The nanobody in this example covers a surface formed by a helix near the target's N-terminus, the loop after it and part of the C-terminal tail. The helix presents aliphatic side chains flanked by basic ones. The target is the XRE-family helix-turn-helix domain of a DNA-binding transcriptional regulator from Sphingobacteriaceae.

Target sequence: MKIGHRLKIIRVLRKIEPIVMAEKLSISESTYRRYERNESEPTLSILYKIAEVFEIKIADLLDDEMNISLPCLLVGKKT

Starting nanobody: QVQLQESGGGLVQPGGSLRLSCAASGSSISDYWTGWYRQDPGKGRELVALILTSGETLYAGSVKGRFTISRDNAKNTVYLEMSSLKPEDTAVYYCNAVDDSDSGPQKDFWGQGTQVTVSS

Predicted structure:
Amino acid sequence: MKIGHRLKIIRVLRKIEPIVMAEKLSISESTYRRYERNESEPTLSILYKIAEVFEIKIADLLDDEMNISLPCLLVGKKT
Amino acid sequence: QVQLQESGGGLVQPGGSLRLSCAASGSSISDYWTGWYRQDPGKGRELVALILTSGETLYAGSVKGRFTISRDNAKNTVYLEMSSLKPEDTAVYYCNAVDDSDSGPQKDFWGQGTQVTVSS
């Protein structure tokens, strides 16, 4: 799976809007959306910031297998 | 607005198999990312498997090779086929549907859960 596709999956499951990601990364929303579409590649610095926002290791973000630890979404406000 | 109902949980011996179903109503399940999550008492919840609108699938490393997620659009149902079940797979399993829209707040919908118990 390409990195942009992984970014979108994690963002959507974490309920983060693209504009919020862009704000946290100090880039435009247009630039961030191009990353998710694989139309441009983020720099390593941006990837580290993305991993920090998602609270995962950068190695997990770069893994081309669908083997990433995702935080559970709450079901009716879980523990 | 989709409503989800899980079924197929139960008690099974280690090494056994179960098939969970997530029946959707009110909307077409093919319009949503659909995932299975599980929760142990006293622990956090984890994503187990996800199927995207494209049909592409994602699995947690702990279940890869043992679980299969699939979608039947004609029955408006998503399945989780579980095999080689282990005691650590014991949990309440929840179905979740997420609208993957690029605009506006993300909306998700949950079923009520179905218990899976793997014990001798």

All structures and outcomes here come from computer prediction, and none has been tested experimentally. Numbering is sequential along each chain rather than by an antibody scheme, and residues belong to the nanobody unless marked as the target's.

In the starting model, Trp33 of CDR1 lies against target Lys8, Ile9 and Val12, while Leu52 and Leu58 of CDR2 meet target Ile9 and Met66, respectively. In CDR3, Asp102 pairs with target Lys8 and Asp108 with target Lys15. Each candidate is compared with the parent, the best design up to that point.

## Candidate 1: position 104

Swapping Gly104 to Lys in CDR3 leaves the ranking about the same. The glycine only grazes target Glu17, and the lysine, despite its complementary charge, finds no lasting partner. The parent is kept.

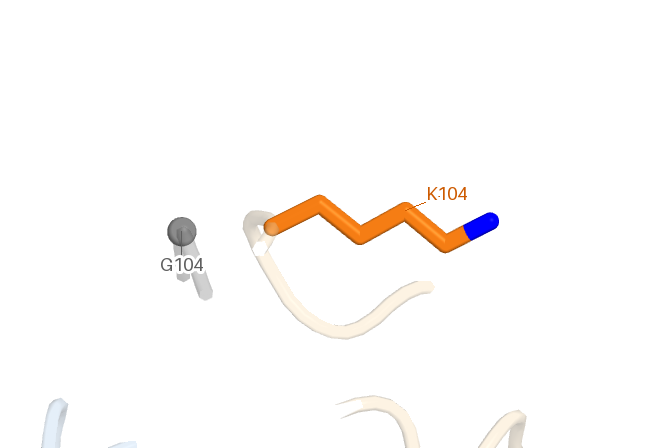
Gly104 to Lys, with no target residue near enough to draw; close-ups show old side chains in gray, new ones in orange and target residues in blue. These views use one predicted model apiece and draw its polar contacts as dashes; a bond that most other predictions lack is treated as absent in the text.

## Candidate 2: positions 50, 59, 98 and 105

This candidate combines Leu50 to Tyr and Tyr59 to Arg in CDR2 with Val98 to Ala and Pro105 to Phe in CDR3. It ranks level with the parent, which stays. Tyr50 rests on target Leu13 and hydrogen-bonds to target Lys15, while the other swapped positions remain marginal. The pose shifts and framework residues gain contacts, but these bring no net benefit.

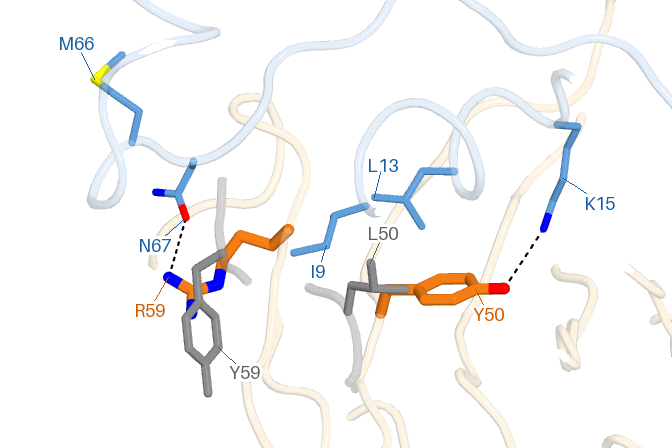
Tyr59 to Arg and Leu50 to Tyr, with target Ile9, Leu13, Lys15, Met66 and Asn67.

## Candidate 3: position 100

With Asp100 to Tyr in CDR3, the design ranks better and becomes the parent. The aspartate skims target Lys8, and the tyrosine lightly touches both that residue and target Val12. A ring may suit these aliphatic surfaces, although such faint contacts do not fully explain the gain.

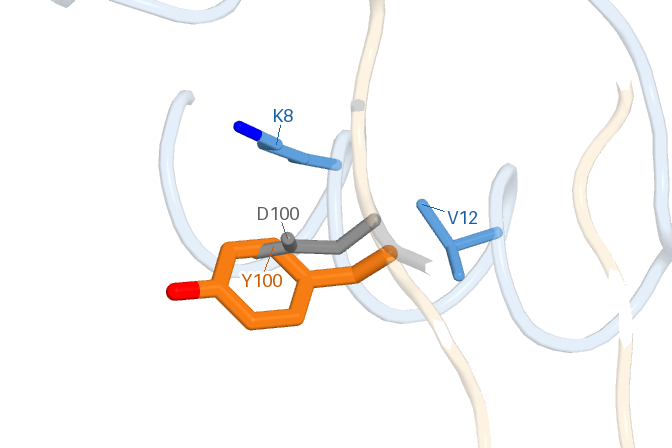
Asp100 to Tyr, with target Lys8 and Val12.

## Candidate 4: positions 50, 52, 58 and 109

Leu50 to Asn, Leu52 to Phe and Leu58 to Arg in CDR2, together with Phe109 to Asn in CDR3, rank far worse. The model cannot place this nanobody reliably. In the parent, Leu52 and Leu58 between them cover target Met1, Ile9 and Met66, and Leu50 lies near target Leu13. Disrupting this nonpolar patch is a plausible cause, but no swap is isolated.

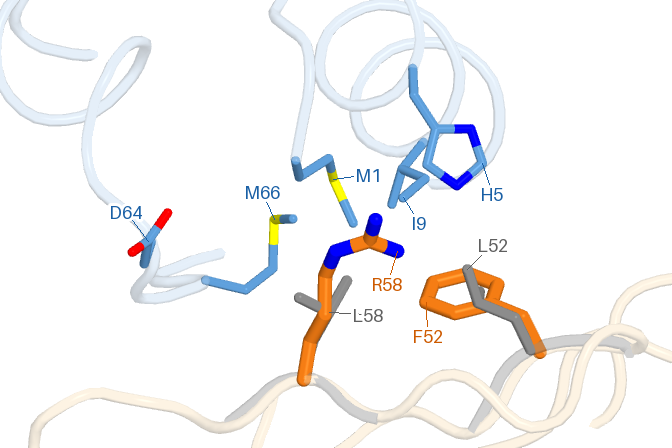
Leu58 to Arg and Leu52 to Phe, overlaid on the parent's pose, with target Met1, His5, Ile9, Asp64 and Met66.

## Candidate 5: position 105

The swap of Pro105 to Arg is predicted to destabilize the complex. Neither residue holds a contact with the target, so the effect may be indirect. Leu58 loses touch with target Ile9, and Asp102 comes near the like charge of target Glu36.

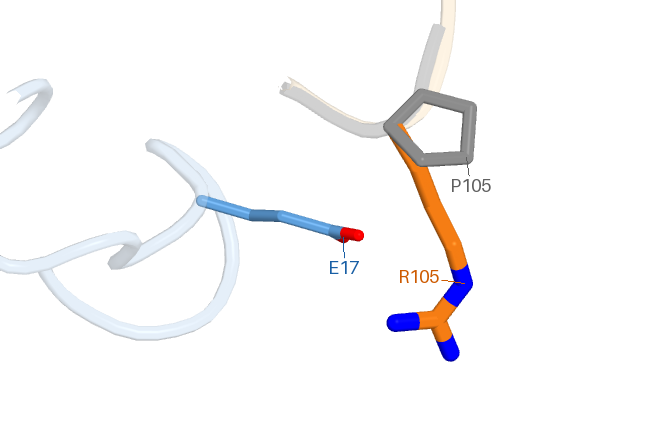
Pro105 to Arg, with target Glu17.

## Candidate 6: position 109

On its own, Phe109 to Asn makes no appreciable difference and is not kept. Neither side chain engages the target. This suggests that the CDR2 swaps, singly or together, lie behind the result of candidate 4.

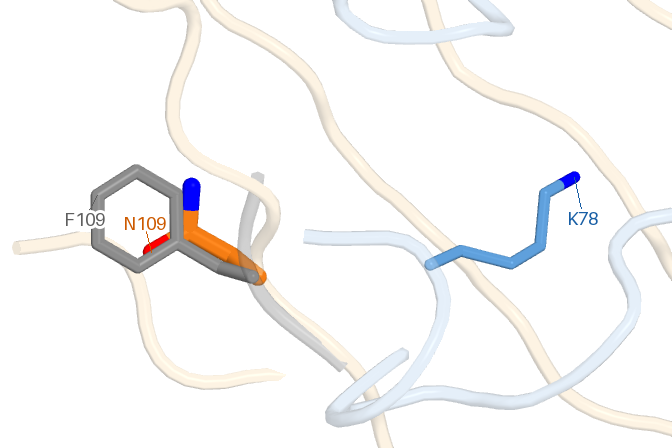
Phe109 to Asn, with target Lys78.

## Candidate 7: position 102

Changing Asp102 to Tyr gives a worse ranking. The salt bridge to target Lys8 disappears, and the ring makes no stable contact in return. The swap that helps at position 100 thus seems to give up a useful interaction here.

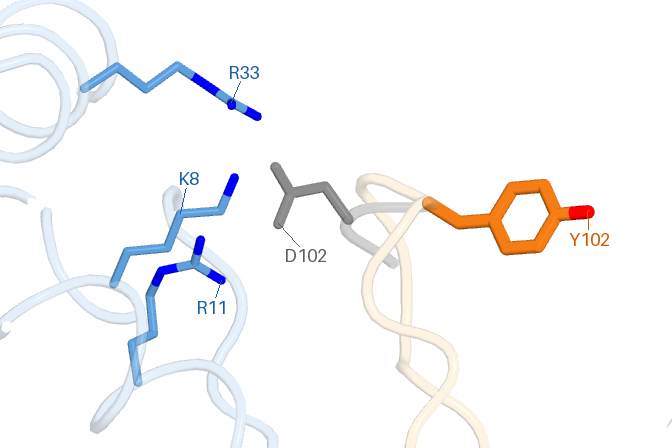
Asp102 to Tyr, with target Lys8, Arg11 and Arg33.

## Candidate 8: position 108

Asp108 to Arg is predicted to destabilize the complex severely, and no dependable pose emerges. The parent's aspartate lies against target Lys15 and forms a salt bridge with it. Reversing the charge probably turns that attraction into repulsion.

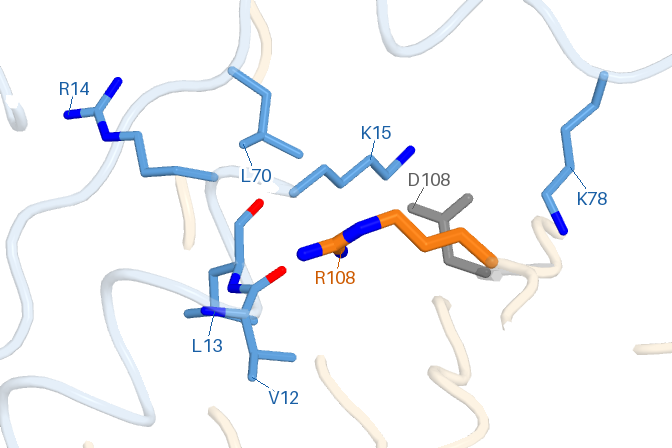
Asp108 to Arg, overlaid on the parent's pose, with target residues including Val12, Arg14, Lys15 and Lys78.

## Candidate 9: positions 33, 50, 59 and 98

Here Trp33 to Met, Leu50 to Tyr, Tyr59 to Arg and Val98 to Tyr are combined, and the design ranks far worse. Met33 only brushes target Ile9 and Val12, which the tryptophan covers. The nanobody adopts a different pose, with Tyr50 on target Leu13, Tyr98 on target Val12 and the backbone of Arg59 bonded further along the tail. Because the swaps at 50 and 59 also appear in the neutral candidate 2, suspicion falls on positions 33 and 98.

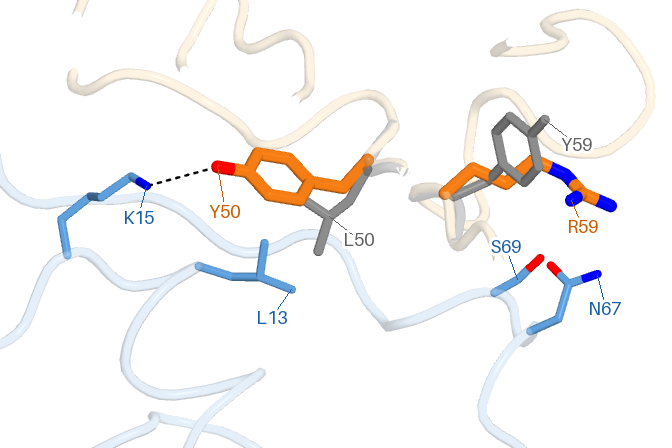
Tyr59 to Arg and Leu50 to Tyr, with the parent overlaid on the new pose beside target Leu13, Lys15, Asn67 and Ser69.

## Candidate 10: position 106

The parent outranks a candidate carrying Gln106 to Leu in CDR3. Leucine keeps the contact with target Val12 and adds target Lys15, but elsewhere Leu47 parts from target Met66 and Glu56 from target Met1. Those distant losses may outweigh the local gain.

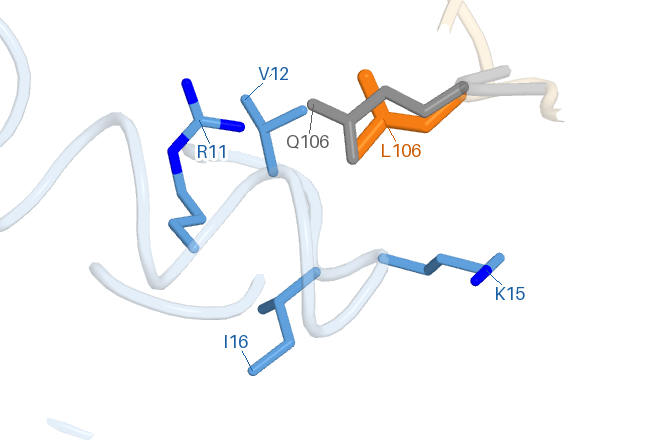
Gln106 to Leu, with target Arg11, Val12, Lys15 and Ile16.

## Candidate 11: positions 33, 100, 105 and 106

Trp33 to Asp, Tyr100 to Glu, Pro105 to Arg and Gln106 to Ile together rank far worse. No trustworthy binding pose remains. Two aromatic rings near target Val12 give way to carboxylates, which are costly to bury against a nonpolar surface. That is a likely explanation, though the swaps cannot be separated.

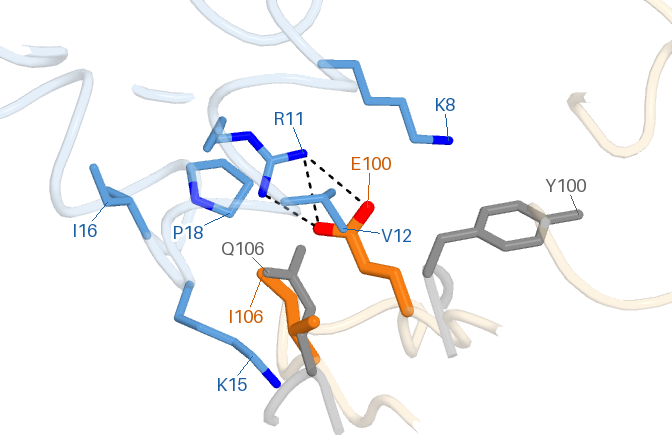
Gln106 to Ile and Tyr100 to Glu, with target residues including Lys8, Arg11, Val12 and Lys15.

## Candidate 12: position 108

After Asp108 to Tyr, the ranking is much worse. The tyrosine lies against target Val12 and Lys15 and hydrogen-bonds to the valine's backbone, yet the salt bridge is gone. Since both a neutral and a positive replacement fare badly, the negative charge appears to be what matters.

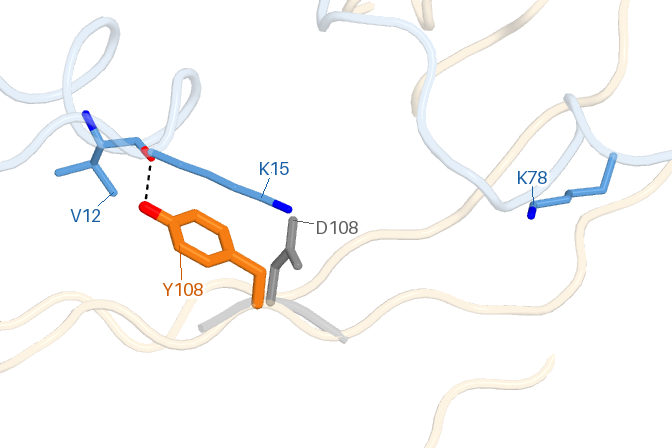
Asp108 to Tyr, with target Val12, Lys15 and Lys78.

## Candidate 13: position 98

Val98 to Ile is predicted to stabilize the complex, making this the new parent. Both side chains only graze target Val12 and Leu13, so the extra methylene may act by settling its neighbors. Leu50 now rests on target Leu13, Tyr100 hydrogen-bonds to target Lys8, and Asp102 gains a backbone hydrogen bond with target Arg33. Glu56 loses contact with target Met1.

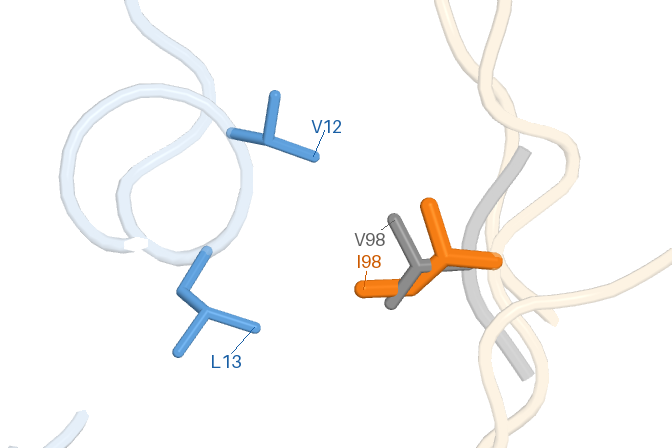
Val98 to Ile, with target Val12 and Leu13.

## Candidate 14: position 105

Made in the new parent, Pro105 to Arg again ranks worse. The position still has no regular partner, and framework Arg45 loses contact with target Val75. Proline may help shape the loop, but the contacts leave the cause unclear.

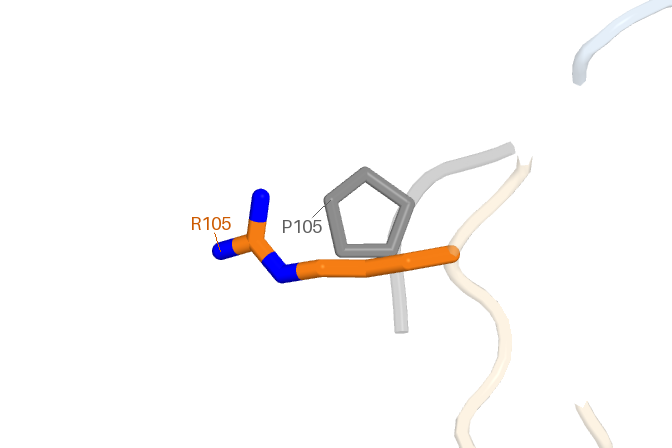
Pro105 to Arg, with no target residue near enough to draw.

## Candidate 15: position 33

A large predicted destabilization follows from Trp33 to Phe. The model no longer settles on a reliable pose. An aromatic ring alone seems insufficient, perhaps because it takes the broader indole to span target Ile9 and Val12. This fits the poor results of the combinations containing Met33 or Asp33.

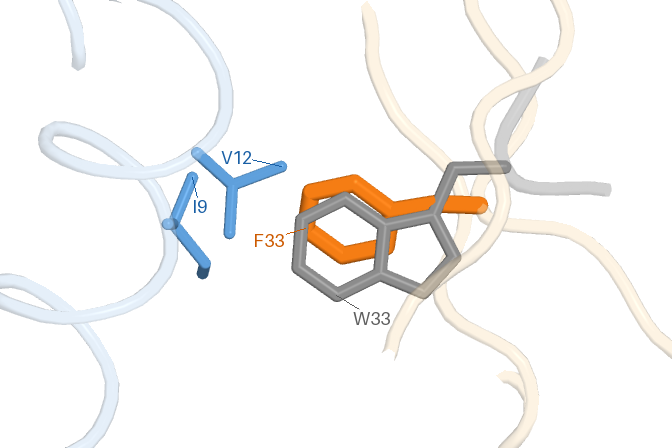
Trp33 to Phe, with target Ile9 and Val12.

## Candidate 16: positions 34, 105, 106 and 107

Thr34 to Ile in CDR1 joins Pro105 to Arg, Gln106 to Ile and Lys107 to Asp in CDR3. The set ranks better and is carried forward. Gln106 touches target Val12 and hydrogen-bonds to its backbone, whereas Ile106 lies against both target Val12 and Lys15. Ile98 closes onto target Leu13, Arg105 brushes target Glu17, and positions 34 and 107 stay clear of the target.

The gain comes despite Asp102 losing its salt bridge and Arg45 parting from target Val75. No single swap can take the credit, and Arg105, unfavorable alone, shows how much context can matter.

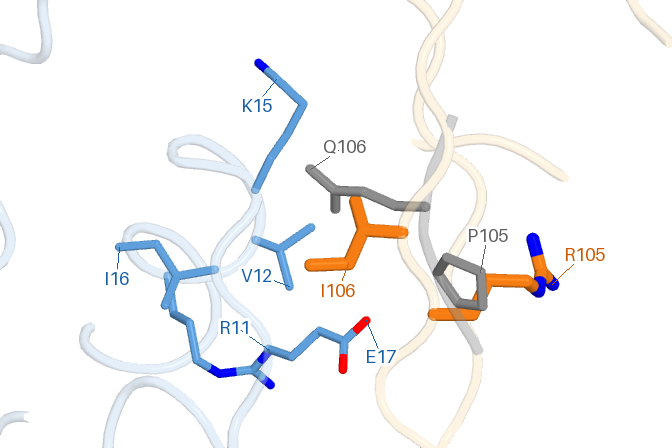
Gln106 to Ile and Pro105 to Arg, with target Arg11, Val12, Lys15, Ile16 and Glu17.

## The resulting design

Candidate 16 is the best overall, ranking far better than the start with a confidently predicted interface. It carries Ile34, Ile98, Tyr100, Arg105, Ile106 and Asp107.

Its sequence: QVQLQESGGGLVQPGGSLRLSCAASGSSISDYWIGWYRQDPGKGRELVALILTSGETLYAGSVKGRFTISRDNAKNTVYLEMSSLKPEDTAVYYCNAIDYSDSGRIDDFWGQGTQVTVSS

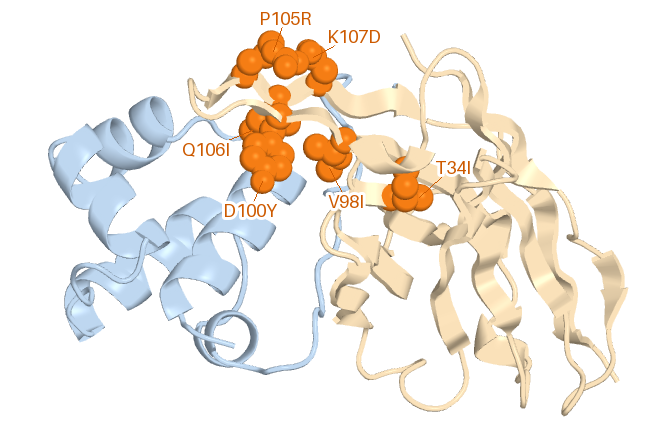
The final complex, with the target in pale blue, the nanobody in pale orange and side chains that differ from the start as orange spheres.

The predictions favor nonpolar cover for target Ile9, Val12 and Leu13. Tryptophan at 33 is central, supported by isoleucine at 98, tyrosine at 100 and the CDR2 leucines at 50, 52 and 58. Isoleucine at 106 fits too, though it is favored only in combination. Leu47 and Leu58 extend the cover to target Met66, while backbone hydrogen bonds from positions 45, 47 and 59 hold the target's tail.

At the basic rim, the models favor aspartate at 108 opposite target Lys15, and aspartate over tyrosine at 102, although its salt bridge is not retained. They argue against shrinking Trp33, removing the charge at 108, putting charged residues into the nonpolar patch, or replacing Pro105 with arginine alone. Extra contacts are not enough if they cost an interaction such as the one with target Lys15.